# Design review: a helical minibinder on the RlmH surface

The target is ribosomal RNA large subunit methyltransferase H (RlmH), a bacterial enzyme that methylates a pseudouridine in 23S ribosomal RNA. The sequence used here may be one domain of it.

Target sequence: MKLAIICVGRIKKDYIKAGVKEYLTRIKRYSPIEILEVKEETGRNIPAQKVLGKEARNILEKIKEGDFVIALGDKGSQYTSDKFAELVNKLSTIGKRRICFVVGGAYGLHPSILEGADLVLSLSSMTFPHELARLILLEQIYRAFTILRNEPYSH

The binder is a 76-residue minibinder, and the first parent is this design.

Starting binder sequence: QVLRAVFRLPSRKQARFYAAYLRAVLQENGAEVLSVEVERNPDGHRHGGRRWLIRAVVRPSPPARAILAEFRRMVQ

This is the structural model for those sequences.
């Protein structure tokens, strides 16, 4: 089973880049993982709805038939770390080829991505900037693997 | 009067995502959407393995025509 992160835009903040690189290295010990960056739609005075629609078009091109698609959204289901690990294990056990996480840009995700996803995941009832949300997601994926392998979490 | 459009896709997952996208974009641009449905294409073998259909029924309008044309280019 493979992992994919479809994400809008590149990371700009150095401390987040360093964290992302670290957790990707750790996750790769357990599972292949690919980062699929789609173009962030930019421009002054572009309505949020139009930005989301263009970003959704780019996201759709990266989704594959064999994917289990987990979209990040504020109104999604929340999991404990143990329950999130159980989800990852279940998807691997039933033979899903790829777990595909979708992380939006500054405006979140277009409603069509949330509607089509197999699961909508909320990381917290609190709101995070999208770059930090991407880092938090990677940390939680790493944590899930340490739980599943009965290995100490590496701080 | 209504506009009827059919789009063919190779997989159920693509059809689901693209149908949700088409419905949302039509509505966001003021088009009156009567239906956007996904169904299996019984003749998929004739269409390069495109076993899934999106059937859209909308009221005619300039935004609806433009969006349907762009969507056809997108899924081809």
């Amino acid at each position: 089973m493979k992992l994919a992160i479809i994400c809008v835009g590149r990371i700009k903040k150095d401390y987040i880049k360093a964290g992302v690189k670290e957790y990707l290295t750790r996750i790769k010990r357990y599972s292949p993982i690919e980062i699929l960056e789609v173009k962030e739609e930019t421009g002054r005075n572009i309505p949020a709805q139009k930005v989301l629609g263009k970003e959704a078009r780019n996201i759709l091109e990266k989704i594959k038939e064999g994917d289990f698609v987990i979209a990040l959204g504020d109104k999604g289901s929340q999991y404990t770390s143990d329950k999130f690990a159980e989800l990852v294990n279940k998807l691997s056990t039933i033979g899903k080829r790829r777990i595909c996480f979708v992380v939006g840009g500054a405006y979140g995700l277009h409603p069509s991505i949330l509607e089509g996803a197999d699961l909508v995941l909320s990381l917290s009832s609190m709101t995070f900037p999208h770059e930090l949300a991407r880092l938090i997601l990677l940390e939680q994926i790493y944590r899930a693997f340490t739980i599943l392998r009965n290995e100490p979490y590496s701080h | 009067q209504v506009l009827r459009a059919v789009f063919r896709l190779p997989s159920r997952k693509q059809a689901r995502f693209y149908a949700a996208y088409l419905r949302a974009v039509l509505q966001e641009n003021g088009a009156e959407v009567l239906s956007v449905e996904v169904e299996r294409n019984p003749d998929g073998h004739r269409h390069g393995g495109r076993r899934w259909l999106i059937r859209a029924v909308v009221r005619p309008s300039p935004p609806a025509r433009a969006i349907l044309a762009e969507f056809r280019r997108m899924v081809q």

The site on the target mixes greasy and charged ground. L60, I63 and V69 offer hydrophobic surface, E65, D67, E115 and D118 bring negative charge, and R57 adds a positive charge. Q49 and H110 lie towards one end. The binder covers this site mostly with helix 1, helped by the loop before it and by a few residues of helix 2.

All structures and outcomes here are computed, not measured. Each variant is compared with the parent, the best design so far; one predicted to do better becomes the new parent, and any other is set aside.

## The leading loop and the first turns of helix 1

Variant S11H+Y21L changes a loop residue and a helix 1 residue of the binder. Scored against the target, it shows a large predicted loss in affinity. In the parent, S11 hydrogen-bonds to the target's E65, while Y21 bonds to the backbone of G53 and lies against G53, A56, R57 and L60. H11 still touches E65 but without the bond, and L21 contacts L52 and S112 instead. Elsewhere, the binder's E28 loses Q49 and H110, and its E70 loses a salt bridge with R57. Leucine has no hydroxyl to replace tyrosine's hydrogen bond, which may contribute, but the two changes can't be separated.

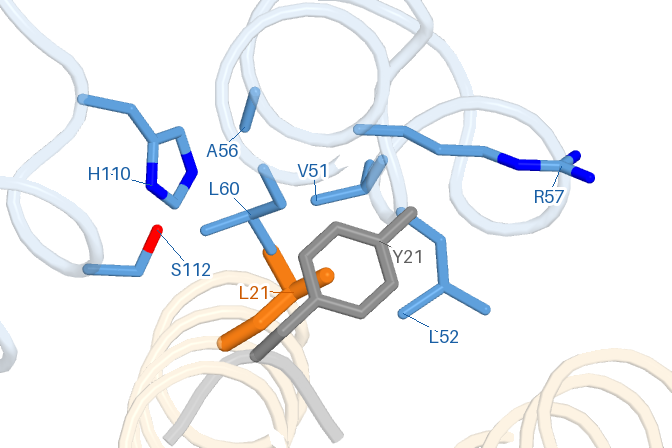
Close-up of Y21L, with the old side chain in gray, the new one in orange and target residues including L52, A56, R57, L60 and S112 in blue. Only one of the repeated predictions is pictured each time, with dashes for its possible hydrogen bonds; only those that persist from model to model count as bonds in the text.

Variant K13I+R16L replaces two positive residues on helix 1 with greasy ones. Binding to the target probably deteriorates, and by a wide margin. The parent's K13 and R16 both form salt bridges with the target's D118. K13 also contacts I63 and E65 and bonds to the backbone of D67, while R16 bonds to the backbone of G116. The model finds no reliable placement for the variant, so its contacts can't be read. A likely reason is that isoleucine and leucine carry no charge to answer D118, though the share of each change is unknown.

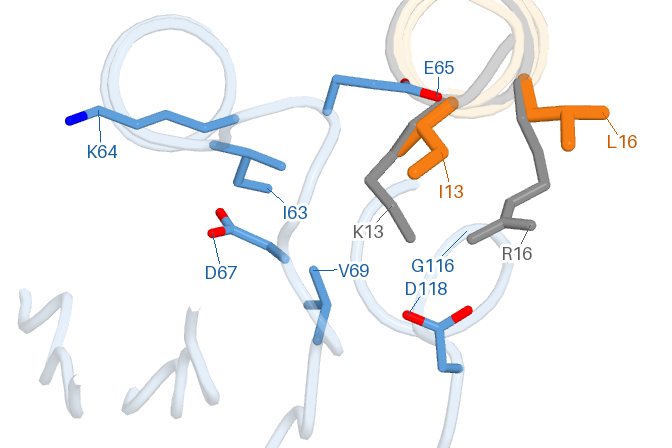
K13I and R16L laid onto the earlier design's pose, near the target's I63, E65, D67, G116 and D118.

## The Q49 and H110 end, and the acid on helix 2

Variant E28T shortens a residue farther along helix 1 and removes its charge. Following this change, the binder is predicted to bind the target much more weakly. The parent's E28 rests against Q49 and hydrogen-bonds to H110. T28 keeps the contact with Q49 but loses the bond to H110. Threonine is smaller and uncharged, which probably leaves H110 without its partner.

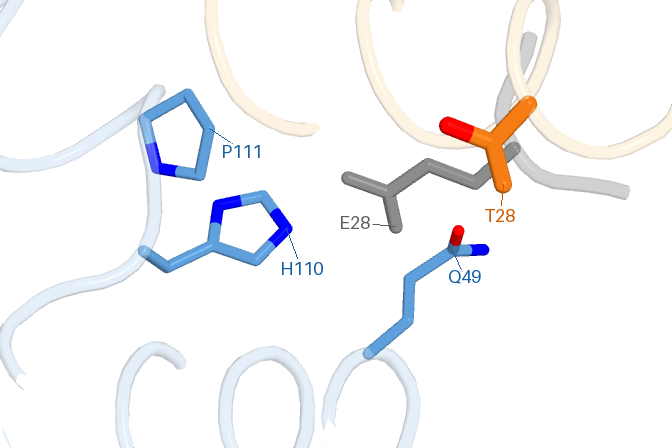
Close-up of E28T beside the target's Q49 and H110.

Variant R12N+E70D pairs a change at the start of helix 1 with one on helix 2. Together, they seem not to matter for predicted binding. R12 only grazes the target's E65 in the parent, and N12 has no lasting contact. At the other position, D70 keeps E70's salt bridge with R57. Aspartate carries the same charge as glutamate, which fits the unchanged prediction.

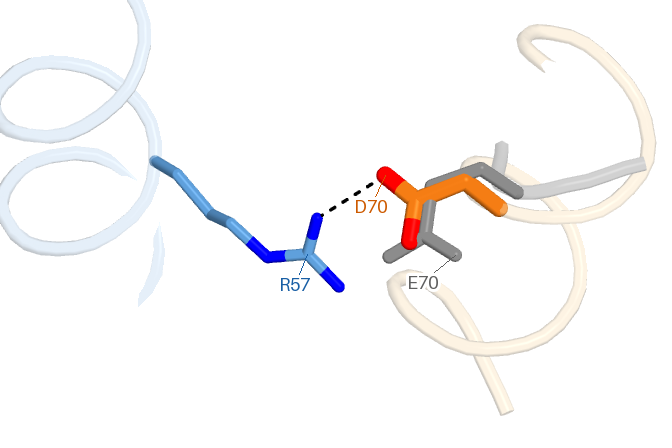
Close-up of E70D facing the target's R57.

Variant V25L enlarges a greasy residue on helix 1. Scored against the target, it shows no clear predicted change in affinity. V25 makes only marginal contact with H110, and L25 makes no steady contact at all. With so little to lose here, a similar greasy side chain probably alters little.

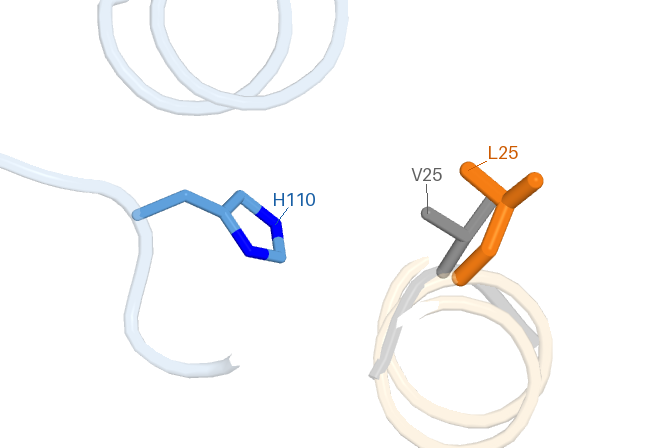
Close-up of V25L near the target's H110.

## The middle of helix 1

Variant Y21N puts a small polar residue in place of the helix 1 tyrosine, this time as a lone change. Binding probably deteriorates, again by a wide margin. The pose shifts: N21 hydrogen-bonds to the backbone of the target's K50 and L52 and to S112, but gives up A56, R57 and L60. Around it, the binder's F17 loses V69 and E28 loses its bond to H110. Asparagine lacks the large aromatic ring of tyrosine, so its new hydrogen bonds probably don't make up for the lost surface.

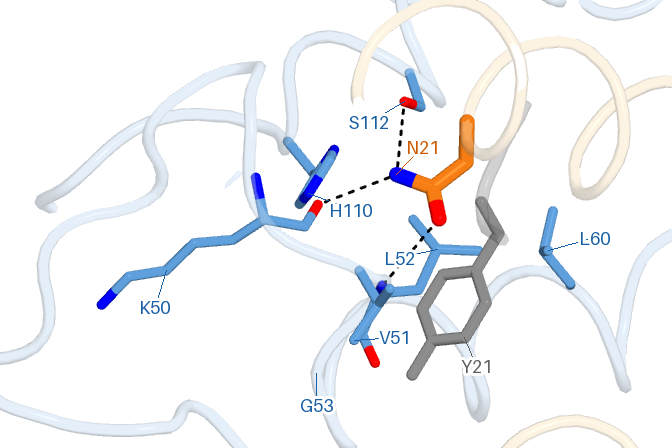
Close-up of Y21N, with the target's K50, L52, G53, L60 and S112 among the residues drawn.

Variant A20I+E70D enlarges a small helix 1 residue and brings back the shorter acid on helix 2. With both changes, the binder is predicted to bind the target more strongly, and this variant becomes the parent. I20 touches the same target residues as A20, S112 and E115, while D70 again keeps the salt bridge with R57. The one listed loss is F17's contact with A117. Isoleucine is larger and greasier than alanine, so it may cover more of the surface. E70D made no clear difference when paired with R12N, which points towards A20I without proving it.

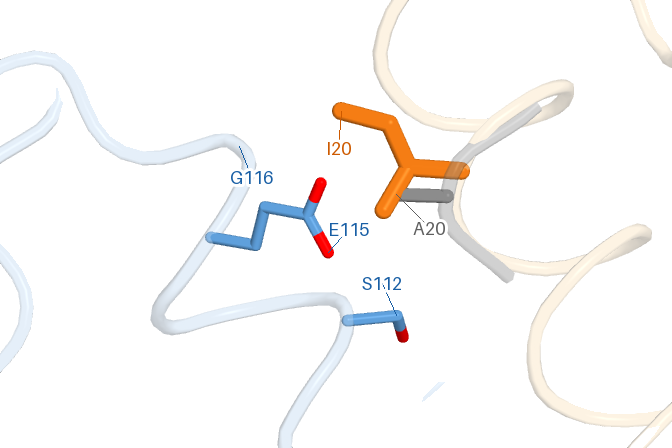
Close-up of A20I beside the target's S112, E115 and G116.

## Charge at both ends of the helix 1 contact

Variant E28D keeps the negative charge near H110 but on a shorter side chain. The change seems to hurt predicted binding, a plain loss. E28 contacts Q49 and hydrogen-bonds to H110, whereas D28 only skims H110 and no longer meets Q49. Since the charge is unchanged, the lost length is the likelier cause.

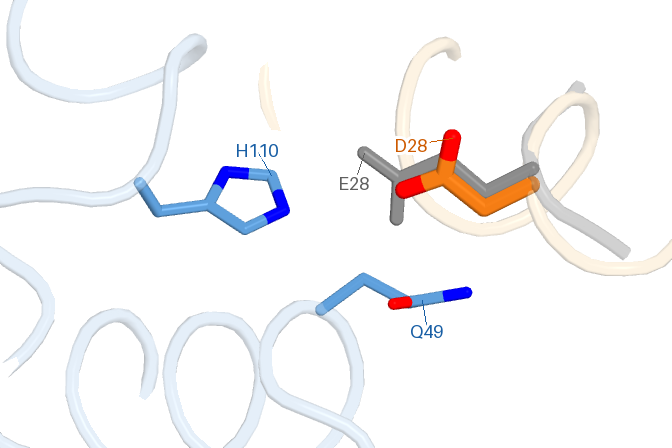
Close-up of E28D beside the target's Q49 and H110.

Variant R16E+D70K reverses the charge at two binder positions, one on each helix. Scored against the target, it shows a predicted loss in affinity. The parent's R16 bonds to the backbone of G116 and rests on that residue, and D70 pairs with R57. Neither E16 nor K70 keeps a steady contact, and K13 also loses I63 and E65. Each new charge matches that of a nearby target residue, E115 for E16 and R57 for K70, so repulsion is a plausible cause. The variant doesn't show which reversal costs more.

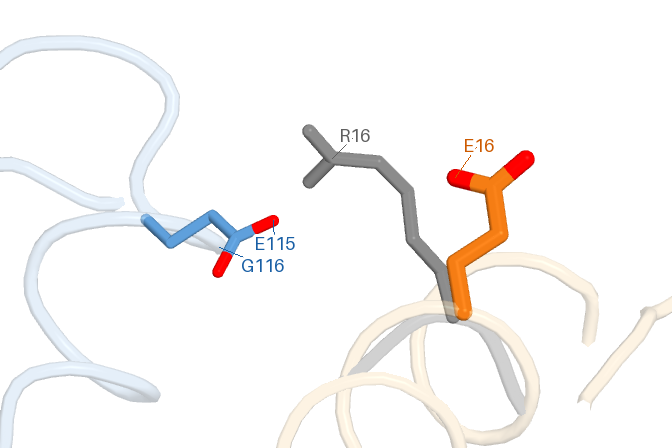
Close-up of R16E near the target's E115 and G116.

## The greasy patch under position 17

Variant F17L+I20V trims two greasy residues on helix 1. Binding to the target probably persists unchanged. F17 lies over L60, I63, V69, I113 and G116, and L17 keeps only L60, I63 and G116. V20 holds on to both of I20's neighbors, S112 and E115. The new side chains are smaller but still hydrophobic, which may be enough to hold this surface.

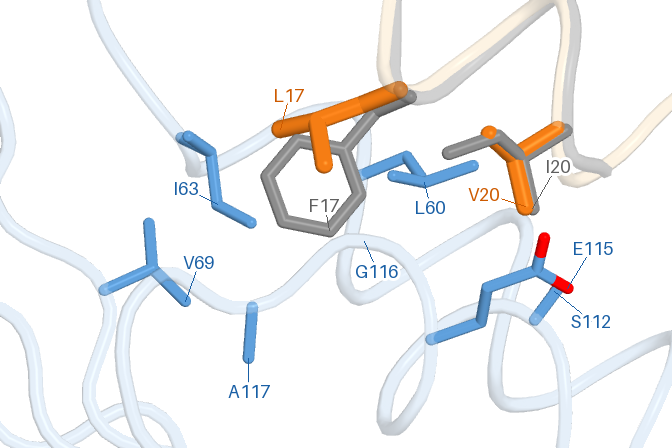
Close-up of F17L and I20V over the target's L60, I63, V69, S112 and E115.

Variant F17L+D70I repeats the leucine and replaces the helix 2 acid with a greasy residue. Following these changes, the binder is predicted to bind about as strongly as before. L17 again keeps L60, I63 and G116. I70 only brushes R57, because isoleucine has no charge with which to form the salt bridge. K13 exchanges a contact with E65 for one with D67. The contacts don't explain why losing the salt bridge costs nothing visible here.

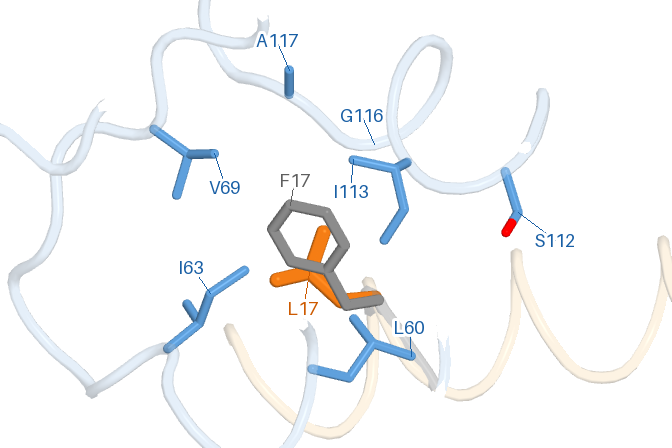
Close-up of F17L over the target's L60, I63, V69, I113 and G116.

## H110 and G116 again

Variant E28R turns the negative residue near H110 into a positive one. It seems to hurt binding badly, by prediction. R28 hydrogen-bonds to Q49 and stays against it, but the bond to H110 is gone. The binder's R16 also loses G116, although Q14 gains a bond to the backbone of I63. T28, D28 and R28 all lack the hydrogen bond to H110, so that loss is the most consistent explanation.

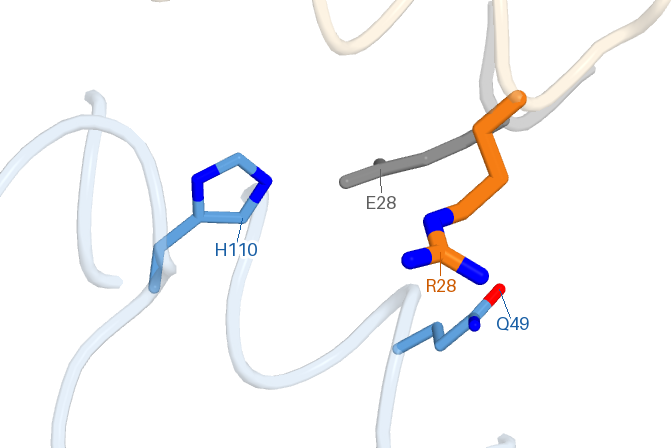
Close-up of E28R beside the target's Q49 and H110.

Variant R16K exchanges one positive residue for another on helix 1. Scored against the target, it shows no clear predicted change in affinity. K16 still touches G116 but no longer bonds to its backbone, and F17 regains contact with A117. Lysine keeps the positive charge beside this acidic part of the target, which may be why the lost bond matters little.

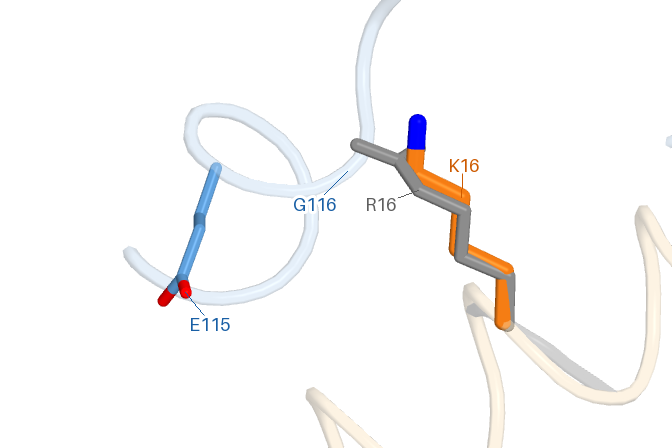
Close-up of R16K near the target's E115 and G116.

Variant R16H+E28I changes both ends of the helix 1 contact together. Binding probably deteriorates by a large amount. H16 keeps both the bond to G116's backbone and the contact with G116, whereas I28 loses H110 and barely reaches Q49. Y21 is disturbed too, giving up G53 and L60 for H110 and S112. Isoleucine can't form the hydrogen bond that E28 made, so the change at 28 is the likelier culprit, but R16H isn't tested alone.

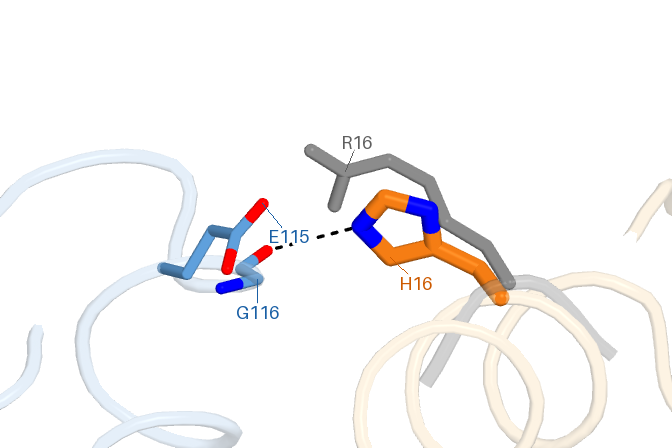
Close-up of R16H near the target's E115 and G116.

Variant F17R places a long, positive side chain where the phenylalanine sat. Following this single change, the binder is predicted to bind the target more strongly, and it becomes the parent. R17 gives up L60 and I113 but still lies against I63, V69 and G116. It adds a salt bridge with D118 and bonds to the backbone of D67 and G116. K13 loses I63 and its backbone bond to E65, and now sits near the target's K96, a like charge. The gain probably reflects arginine's positive charge meeting D118.

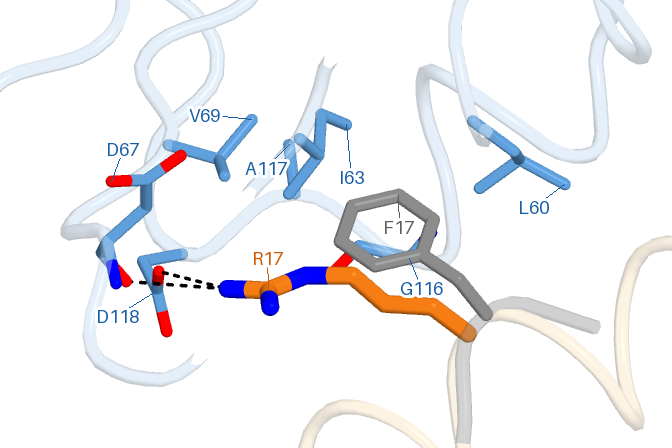
Close-up of F17R among the target's I63, D67, V69, G116 and D118.

## The tyrosine and the outer positions

Variant Y21P+V25G puts proline and glycine into helix 1. Together they seem to hurt binding severely, by prediction. The parent's Y21 covers A56, R57 and L60, and V25 grazes H110. No trustworthy pose emerges for the variant, so its contacts can't be compared. Proline and glycine both disfavor helices, which may disturb the very element that carries the interface. Their separate effects are unknown.

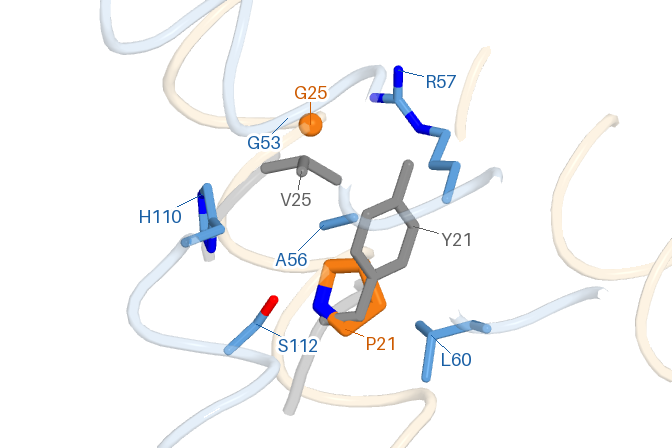
Close-up of Y21P and V25G near the target's A56, R57, L60 and H110.

Variant N29D adds a negative charge towards the end of helix 1. Scored against the target, it shows no clear predicted change in affinity. N29 has no steady contact, while D29 forms a salt bridge with the target's K50. The opposite charges explain the new pairing, but the contacts don't show why it brings no visible gain.

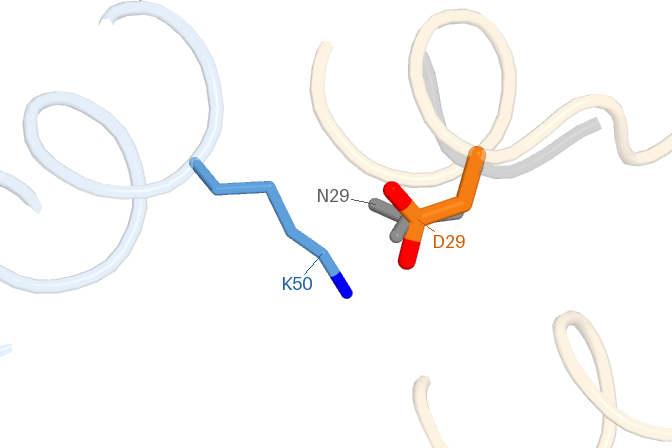
Close-up of N29D near the target's K50.

Variant R40P alters a residue on the binder's strand 2. Binding to the target probably persists unchanged. Neither R40 nor P40 touches the target, which fits that outcome. The only listed difference is at S11, which now rests against E65 instead of hydrogen-bonding to it.

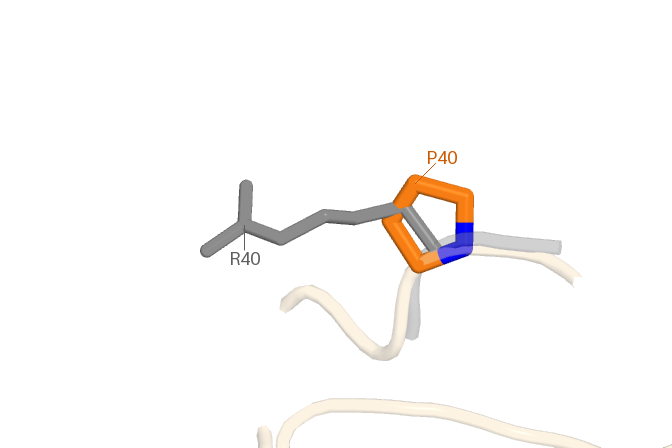
Close-up of R40P on the binder, with no target residue near enough to be drawn.

## The best design and what the site wants

The best design carries A20I, E70D and F17R, and is predicted to bind far more strongly than the starting one.

Best binder sequence: QVLRAVFRLPSRKQARRYAIYLRAVLQENGAEVLSVEVERNPDGHRHGGRRWLIRAVVRPSPPARAILADFRRMVQ

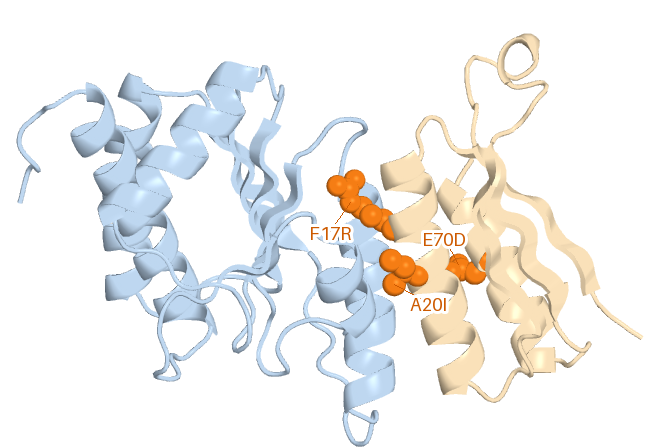
The whole complex, with the target in pale blue, the binder in pale orange and the side chains that differ from the start as orange spheres.

The predictions favor a binder that lays helix 1 across the site and matches each part of it. Position 21 wants tyrosine, over A56, R57 and L60. Asparagine alone brings a large predicted loss, and leucine and proline fare as badly in company with other changes. Position 28 wants glutamate, with both the charge and the length to hold H110. Threonine, aspartate and arginine each lose that bond and predicted strength.

Position 17 suits arginine, which can rest on I63 and V69 while pairing with D118. Leucine in place of phenylalanine makes no clear difference in either of its pairings. Position 20 appears to suit a mid-sized greasy residue against S112 and E115. Isoleucine arrives with a predicted gain, though alongside E70D, and valine seems tolerated alongside F17L.

Position 16 favors a positive residue, with arginine and lysine about equal. Glutamate and leucine appear only in losing pairs, and histidine remains unresolved. K13 is best kept for its salt bridge with D118, though its only replacement came together with R16L. At position 70, aspartate and glutamate both pair with R57. Isoleucine is tolerated beside F17L, so that salt bridge may not be essential, but lysine is a poor bet.

Positions 12, 25, 29 and 40 offer little leverage in the changes predicted to be neutral. The main things to avoid are negative charge facing E115, positive charge facing R57, and helix-breaking residues in helix 1. The best model still places K13 near K96 and the binder's R73 near R57, two like-charge contacts worth examining.